# Designing a nanobody against a Rhodococcus cyclase

The target is a cyclase from an unclassified Rhodococcus, possibly a single domain of it.

Target sequence: MTDVPTQSITIATSSEELWRLLTTVDEITGWYEEWDEIEHTGSVETMKVDFTFRLRSHSKKQEVRCRVVELDAPRRLSWIEYSDKRSAVRVSFVLEPDGDGSTILTHSKEQLPR

Starting nanobody, numbered sequentially along the chain: QVQLQESGGGLVQPGGSLRLSCAASGSIISKYGLGWYRQAPGKQRELVAAILVTGITNYADSVKGRFTISRDNAKNTVYLQMNSLKPEDTAVYYCTAGSISRLQRYWGQGTQVTVSS

Co-folded model of the target and the binder:
């Protein structure tokens, strides 16, 4: 369970532009396929450590509460997804330039101990 | 499970235009980054144009000002308008869709574009 495969994809944009997409809270449901709604109460002009938001899936009738725990612009973003019924999951994104204006995006999930 | 089907390729004279289309099936592509790559014989596949979910576009330097990528989410389709075509643009053109959240990239089978008199 704690050995989640690391996966990557090359995105044809700069790491700065990809970072903007990933850290713009209102854009998250535009690329995060399994979630339909996002809610938050804080300022969203700049995502900060400890910023919180909620994600909801209508088809799965599920909700997670998310808290940003790592934000090292433009290279690394992590948040923890909390669920009432399951162990929390740390979700991480790592951005590395891949020459010629592309970015390698690595995404991983790590189940946290209780 | 995205399936991509290109169309619109063909033979065209230098200076001419073509419009490539790529229809997606199996999933809604509104949450995907979309793009076109091309590969000429004996060369590596290279980026031509990309459009992010936000609408931000990127082009290879060799096609800037001549090619325009666009998406129509209602038709589940991405387009490449190619103007002022040159013999150097001769290649097989591949449509691609990439999911940030699933970290998966899908490819079409390609459509041939030949620019020759």
């Amino acid at each position: 369970m704690t050995d989640v495969p690391t996966q990557s994809i090359t995105i044809a944009t700069s790491s700065e532009e990809l970072w903007r997409l990933l850290t713009t809270v209102d854009e998250i449901t535009g690329w995060y396929e399994e979630w339909d709604e996002i809610e938050h109460t804080g300022s969203v002009e700049t995502m900060k450590v400890d910023f919180t938001f909620r994600l909801r899936s209508h088809s799965k009738k599920q909700e997670v509460r998310c808290r940003v725990v790592e934000l090292d612009a433009p290279r690394r973003l992590s948040w923890i997804e909390y669920s009432d019924k399951r162990s929390a999951v740390r979700v991480s994104f790592v951005l590395e330039p891949d020459g010629d204006g592309s970015t390698i995006l690595t995404h991983s999930k790590e189940q946290l101990p209780r | 499970q995205v399936q991509l089907q290109e169309s619109g390729g063909g033979l065209v004279q230098p200076g001419g235009s073509l419009r490539l289309s790529c229809a997606a099936s199996g999933s809604i592509i509104s949450k995907y980054g979309l793009g076109w790559y091309r590969q000429a014989p004996g060369k590596q596949r290279e980026l031509v144009a990309a459009i992010l979910v936000t609408g931000i576009t990127n082009y290879a330097d060799s096609v800037k000002g001549r090619f325009t990528i666009s998406r129509d989410n209602a038709k589940n389709t991405v387009y490449l308008q190619m103007n002022s075509l040159k013999p150097e643009d001769t290649a097989v053109y591949y449509c691609t869709a990439g999911s940030i959240s699933r970290l998966q990239r899908y490819w079409g089978q390609g459509t041939q574009v030949t620019v020759s008199s």

All structures and outcomes here come from computer predictions rather than measurements.

## Round 1: N58D

The binder's Asn58, in CDR2, hydrogen-bonds to the target's Thr13 and the backbone of its Ala12. Does N58D make the nanobody bind better?

No, predicted binding is far worse, and the starting design remains the parent. The variant has no reliable modelled position on the target. Aspartate cannot donate hydrogen bonds as asparagine does, and its negative charge may suit this acidic target poorly.

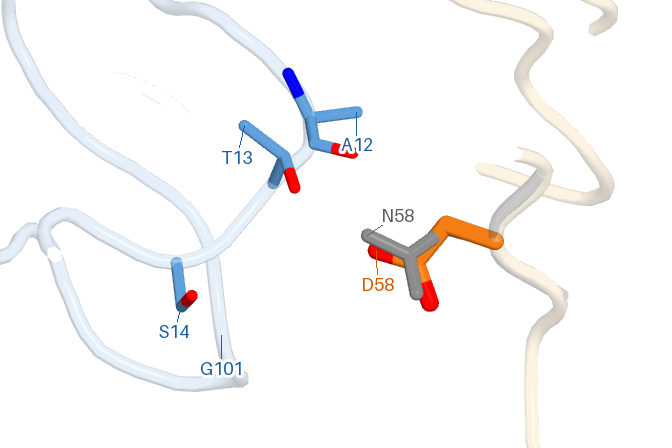
N58D is overlaid on the earlier pose near the target's Ala12, Thr13, Ser14 and Gly101, with the old side chain gray, the new one orange and target residues blue. Throughout, dashed lines are the polar contacts of just the one model drawn; the text goes by what most predictions agree on, which may be fewer bonds.

## Round 2: L103M

In CDR3, Leu103 rests against the target's Gln7, Ser8, Ile9 and His107. How does L103M compare with the parent?

It is predicted to outperform it and becomes the new parent. Met103 keeps those contacts and also reaches the target's Leu105 and Thr106. Its longer, flexible side chain probably fits across these strands better than branched leucine.

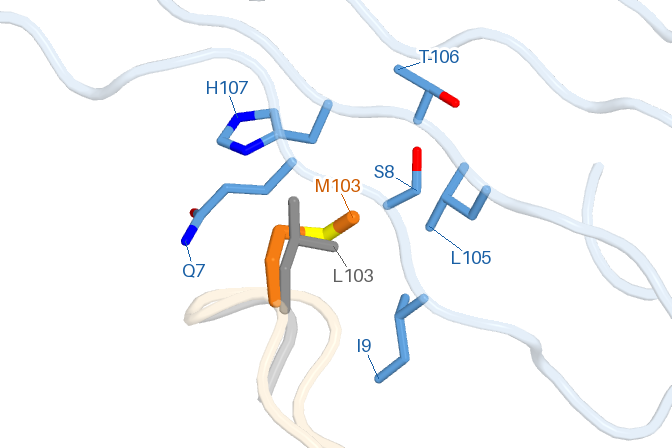
L103M is shown with the target's Gln7 to Ile9 and Leu105 to His107.

## Round 3: G98A and R105E

Also in CDR3, Gly98 grazes the target's Ile9, while Arg105 lies against that residue and hydrogen-bonds to the backbone of target Thr10. Does the variant with G98A and R105E hold on more tightly?

Seemingly yes, in the model, so both replacements join the parent. Ala98 brushes the target's Ile9, Thr10 and Ile11, and Glu105 keeps arginine's contacts. In the binder's framework, Tyr37 now meets target Ala12 and Ser102, and Leu47 forms a backbone hydrogen bond with target Asp100, although the binder's Lys31 loses some contacts. The nanobody may be seated better, but neither replacement can be credited alone.

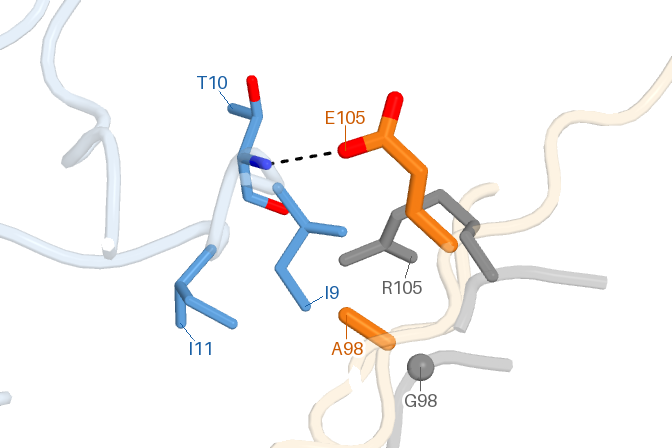
G98A and R105E appear beside the target's Ile9, Thr10 and Ile11.

## Round 4: Y32R and S99L

The binder's Tyr32, in CDR1, only skims the target's Glu33, to which Ser99 in CDR3 hydrogen-bonds. Would Y32R and S99L be worth keeping?

No, predicted binding declines. Arg32 forms no salt bridge, and Leu99 touches target Glu33 without a hydrogen bond. The binder's Ser101 also loses its bonds to target Glu33 and Glu34. Leucine may be a poor neighbor for this acidic loop, though either replacement could be responsible.

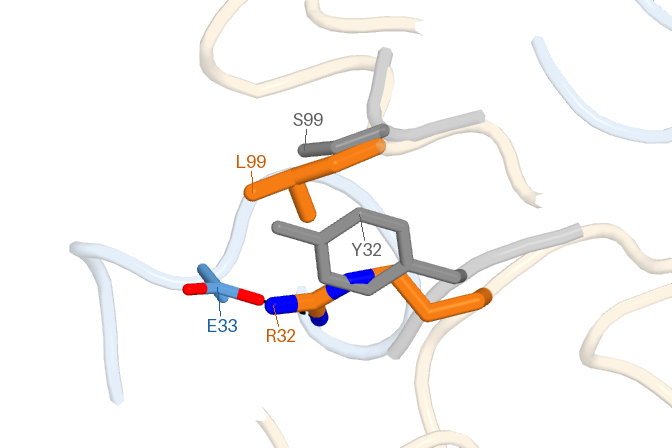
Y32R and S99L are shown with the target's Glu33.

## Round 5: T96I

Thr96, at the base of CDR3, makes slight contact with the target's Ala12. Does T96I weaken binding?

Yes, the predicted loss is large. Ile96 has no lasting target contact, and the binder's Tyr37 and Leu47 lose contacts along the target's Asp100 to Ser102. Extra bulk may disturb how the nanobody sits, but the small local change does little to explain so large a drop.

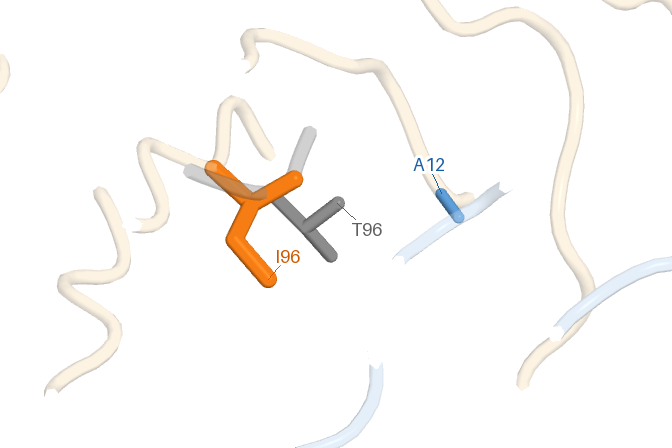
T96I is drawn near the target's Ala12.

## Round 6: K31F and S99Q

Lys31 in CDR1 leans on the target's Glu33, the hydrogen-bond partner of the binder's Ser99. Do K31F and S99Q improve binding?

No, the pair is predicted to bind worse. Phe31 finds no stable partner, and Gln99 only grazes target Ile9 and Glu33. The binder's Ser30 picks up a bond to that glutamate, but some framework contacts disappear. Losing a positive charge near the acidic loop could matter, as could glutamine's extra length.

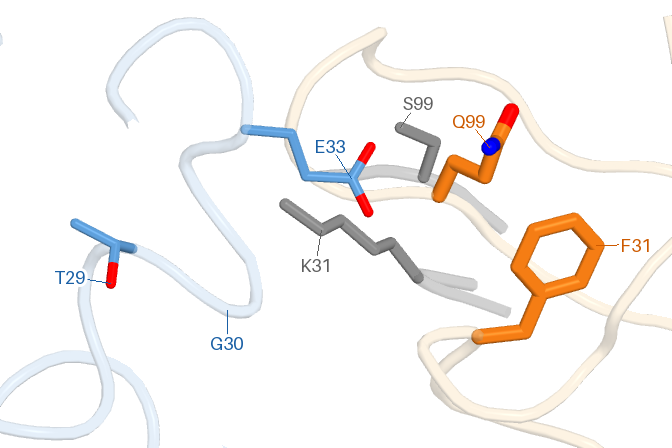
K31F and S99Q appear with the target's Thr29, Gly30 and Glu33.

## Round 7: L52T and I100V

Leu52 in CDR2 touches the target's Thr13, and Ile100 in CDR3 nestles among its Leu22, Trp31 and Leu105. How does the variant with L52T and I100V compare with the parent?

It is predicted to underperform. Thr52 loses steady contact, and Val100 keeps target Trp31 and Leu105 but falls short of Leu22. Both replacements remove nonpolar surface, so either or both may loosen the packing.

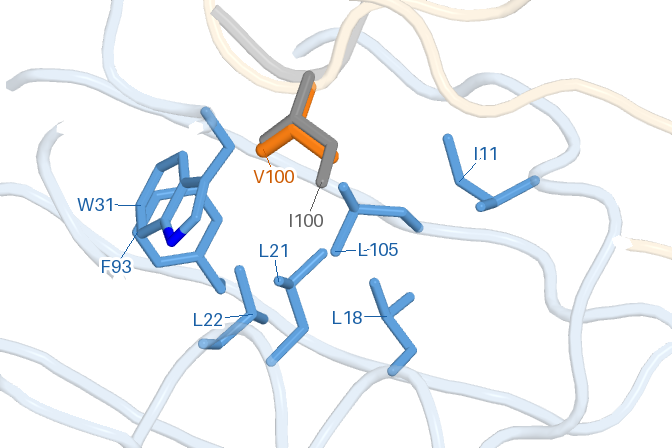
I100V is shown among target residues including Leu22, Trp31 and Leu105.

## Round 8: N58K

In the current parent, Asn58 hydrogen-bonds to the target's Thr13. Does the N58K variant hold on more tightly?

Seemingly not; its predicted grip stays similar, and the parent is unchanged. Lys58 gives up that bond for a salt bridge with target Glu17, apparently an even trade. The nearby glutamate may also explain why aspartate fares so much worse here.

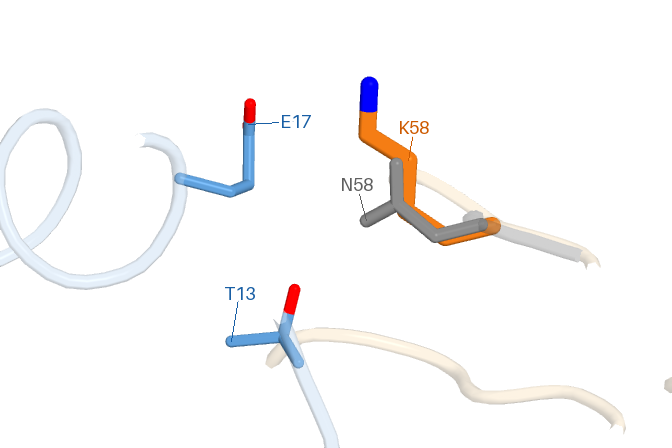
N58K is drawn with the target's Thr13 and Glu17.

## Round 9: Y32S and S101K

The binder's Tyr32 grazes target Glu33. Ser101, in CDR3, lies against the target's Tyr32 and Glu33, hydrogen-bonding to the Glu33 backbone and to Glu34. Would Y32S and S101K be worth adopting?

Not especially; predicted binding barely changes, so the parent stays. Ser32 has no steady contact. Lys101 lies along target Trp31, Glu33 and Glu34 and bonds backbone to backbone with Trp31, while the binder's Asn58 and Ser99 lose their hydrogen bonds. A positive charge beside the glutamates may offset those losses, though no salt bridge appears.

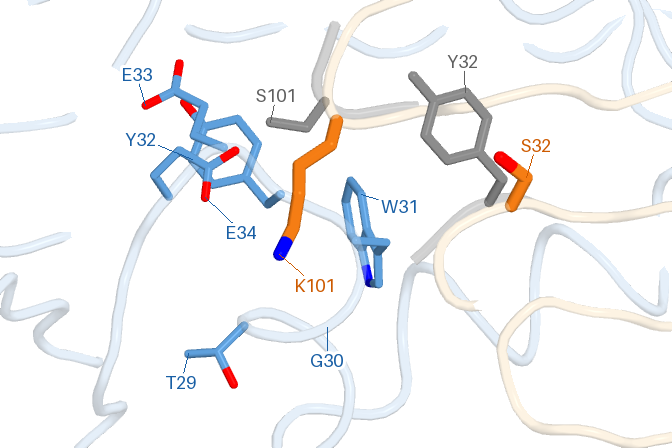
Y32S and S101K appear beside the target's Thr29 to Glu34.

## Round 10: T54I and S101D

Thr54 in CDR2 touches the target's Glu27, and Ser101 hydrogen-bonds to its acidic loop. Do T54I and S101D weaken binding?

Yes, according to the prediction. Ile54 adds contact with target Leu21. Asp101 bonds to the backbone of target Glu33 and Glu34 but brings its negative charge close to theirs, and the binder's Ser99 loses its hydrogen bond. Repulsion is a plausible cause, although T54I may contribute.

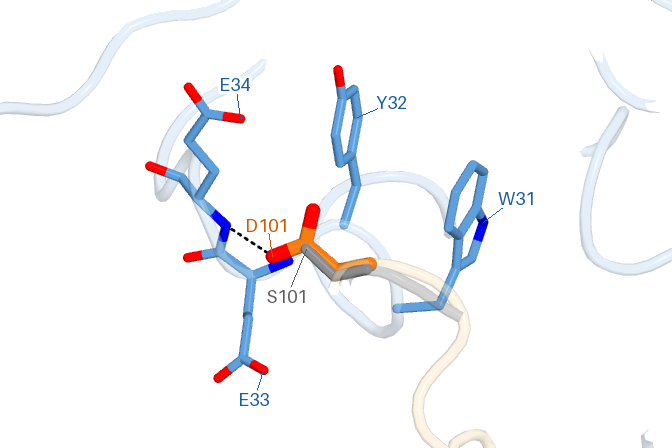
S101D is shown with the target's Trp31, Tyr32, Glu33 and Glu34.

## Round 11: A50L and I100M

Ala50 in CDR2 sits against the target's Ala12, and Ile100 occupies the hydrophobic patch of target Leu22, Trp31 and Leu105. Do A50L and I100M make the nanobody bind better?

No, it is predicted to bind far worse. Leu50 still touches target Ala12, and Met100 trades target Leu22 for Leu21. The binder's Tyr37 loses its contacts with target Ala12 and Ser102, and Leu47 its backbone bond. Leucine may crowd the framework away, or methionine may fit the patch poorly.

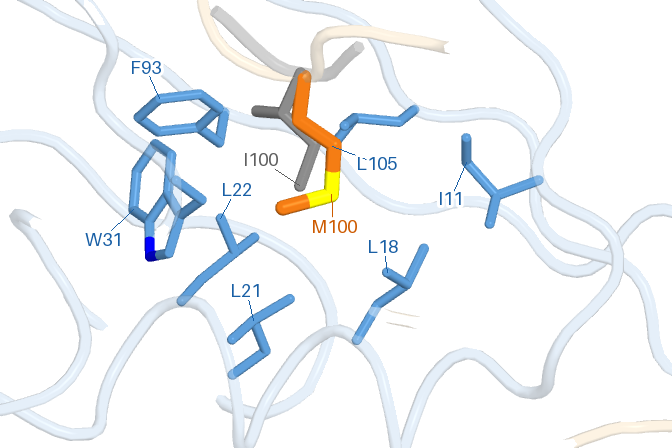
I100M appears among target residues including Leu21, Leu22, Trp31 and Leu105.

## Round 12: A98G and S101T

The binder's Ala98 brushes target Ile9 to Ile11, while Ser101 bonds to target Glu33 and Glu34. How does the variant with A98G and S101T compare with the parent?

It is predicted to fall far behind, with no trustworthy pose from which to read contacts. Glycine could loosen CDR3, or threonine's branch could crowd the target loop. Earlier designs dock with Gly98, which casts suspicion on threonine or the combination without settling the matter.

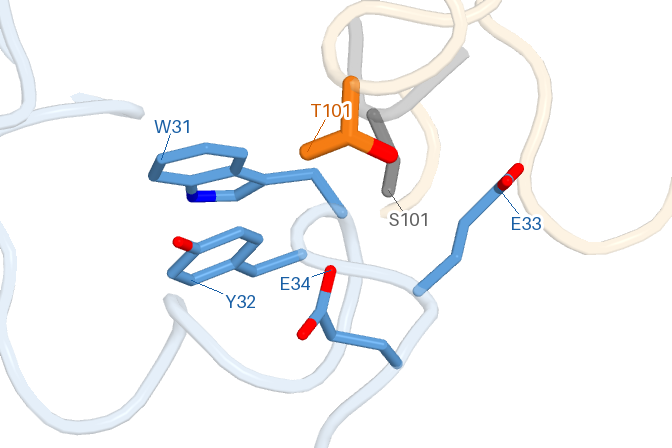
S101T is drawn beside the target's Trp31, Tyr32, Glu33 and Glu34.

## Round 13: E105I

The binder's Glu105 lies against target Ile9 and hydrogen-bonds to the backbone of target Thr10. Does the E105I variant hold on more tightly?

Seemingly not; the modelled grip is about the same, and the parent stays. Ile105 keeps the packing but loses the bond, so neither that bond nor a negative charge looks essential. The framework contacts gained in round 3 also vanish, while the binder's Lys31 regains target Gly30 and Trp35. Losing those framework contacts is therefore not always costly.

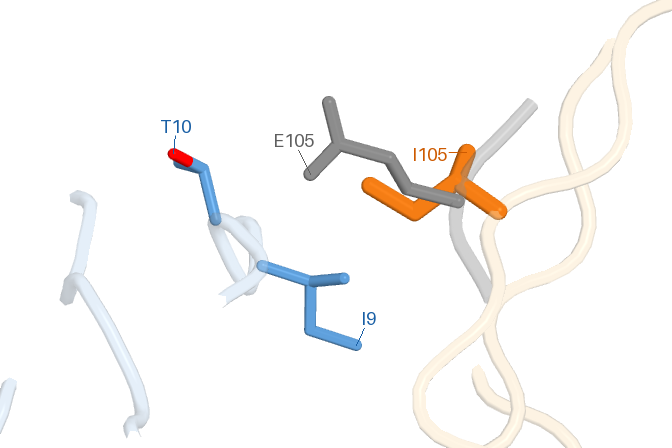
E105I is shown with the target's Ile9 and Thr10.

## Round 14: K31P

The binder's Lys31 rests against target Glu33. Would K31P be worth keeping?

No, predicted binding declines sharply. Pro31 touches target Leu21 and Trp31 instead, and contacts shift in CDR2 and the framework. Proline removes the positive charge and constrains the backbone, which may reshape CDR1 and reposition the nanobody.

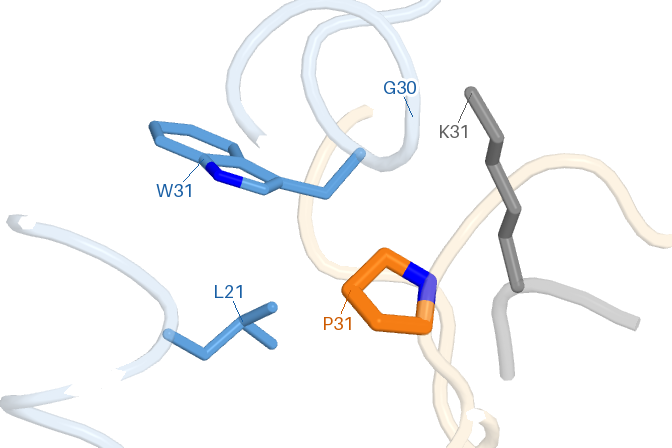
K31P is shown near the target's Leu21, Gly30 and Trp31, with the old binder overlaid on the new pose.

## Round 15: S99L and I100V

In CDR3, Ser99 hydrogen-bonds to target Glu33, and Ile100 contacts target Leu22, Trp31 and Leu105. Do S99L and I100V together weaken binding?

Yes, and by a wide predicted margin. Leu99 cannot make the side-chain hydrogen bond, and Val100 again misses target Leu22. Each also appears in an earlier, milder decline, so their costs may add up, although neither is tested alone.

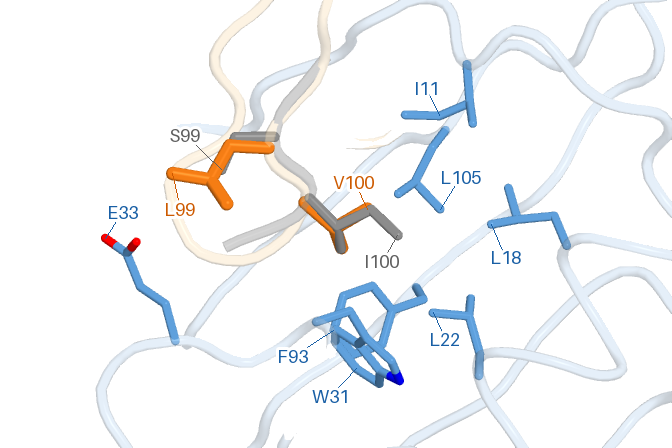
S99L and I100V appear with target residues including Leu22, Trp31, Glu33 and Leu105.

## Round 16: L34T and E105N

Leu34 in CDR1 skims the target's Ala12, while the binder's Glu105 touches target Ile9 and bonds to the Thr10 backbone. Do L34T and E105N improve binding?

No, predicted binding is worse. Thr34 has no steady contact, and some framework contacts go. Asn105 keeps the bond but leaves target Ile9, the reverse of isoleucine in round 13. Packing may matter more than the bond here, unless L34T causes the decline.

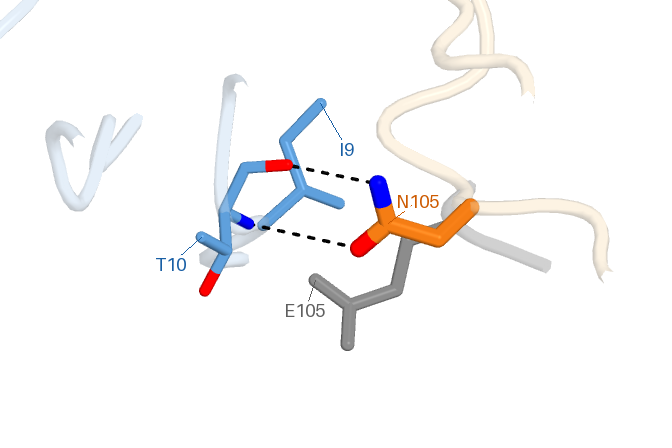
E105N is drawn with the target's Ile9 and Thr10.

## Round 17: G33V and S99N

Gly33 in CDR1 has no lasting target contact, and the binder's Ser99 hydrogen-bonds to target Glu33. How does the variant with G33V and S99N compare with the parent?

It is predicted to outperform it, and both replacements are kept. Val33 adds a nonpolar contact with target Ile11, while Asn99 preserves the bond to target Glu33. Valine filling empty space is a likely reason, but asparagine may share the credit.

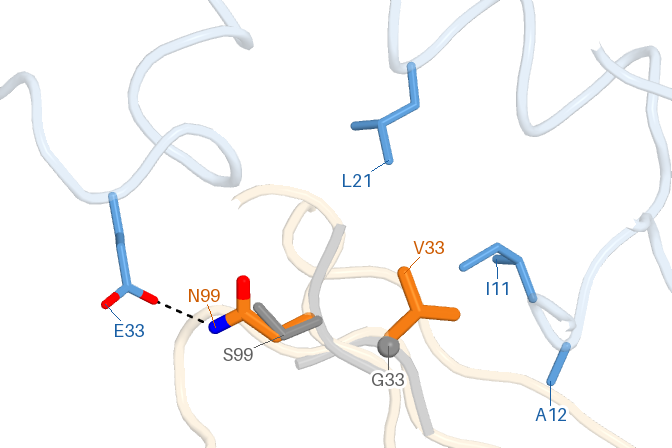
G33V and S99N are shown with the target's Ile11, Ala12, Leu21 and Glu33.

## The resulting design

The best design overall comes from round 17 and carries G33V, G98A, S99N, L103M and R105E. It is predicted to bind far better than the start, with a confidently modelled interface.

Its sequence: QVQLQESGGGLVQPGGSLRLSCAASGSIISKYVLGWYRQAPGKQRELVAAILVTGITNYADSVKGRFTISRDNAKNTVYLQMNSLKPEDTAVYYCTAANISRMQEYWGQGTQVTVSS

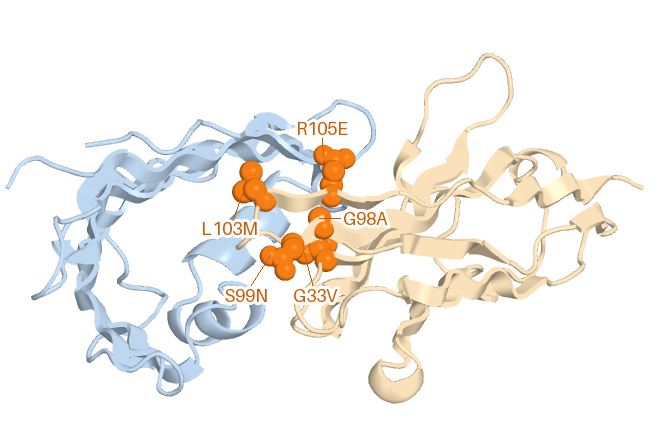
The whole final complex shows the target in pale blue, the binder in pale orange and the side chains that differ from the start as orange spheres.

## What this target wants from a binder

The predictions favor nonpolar side chains that fit the target's hydrophobic surface: methionine at binder position 103 across the strands bearing Ile9 and His107, isoleucine at 100 against Leu22, Trp31 and Leu105, and valine at 33 against Ile11. Of these, only methionine's benefit is isolated. Binder position 105 appears to need enough reach to touch target Ile9, which glutamate and isoleucine both provide.

Around the target's Glu33 and Glu34, the models favor polar or positive binder residues: Lys31, a short hydrogen-bond donor at 99, serine or possibly lysine at 101, and Arg102, which forms a salt bridge with target Glu33. Binder position 58 accepts asparagine or lysine.

Near target Ala12, the predictions favor keeping the binder's Ala50 and Thr96 small. The framework supports this side of the final interface, with Tyr37 and Leu47 against the target and Arg45 forming salt bridges with target Asp98 and Asp100.

The clearest replacements to avoid are N58D, T96I and K31P, each predicted to be very costly alone. Paired replacements also argue, less firmly, against aspartate or threonine at binder position 101, leucine or glutamine at 99, and valine or methionine at 100.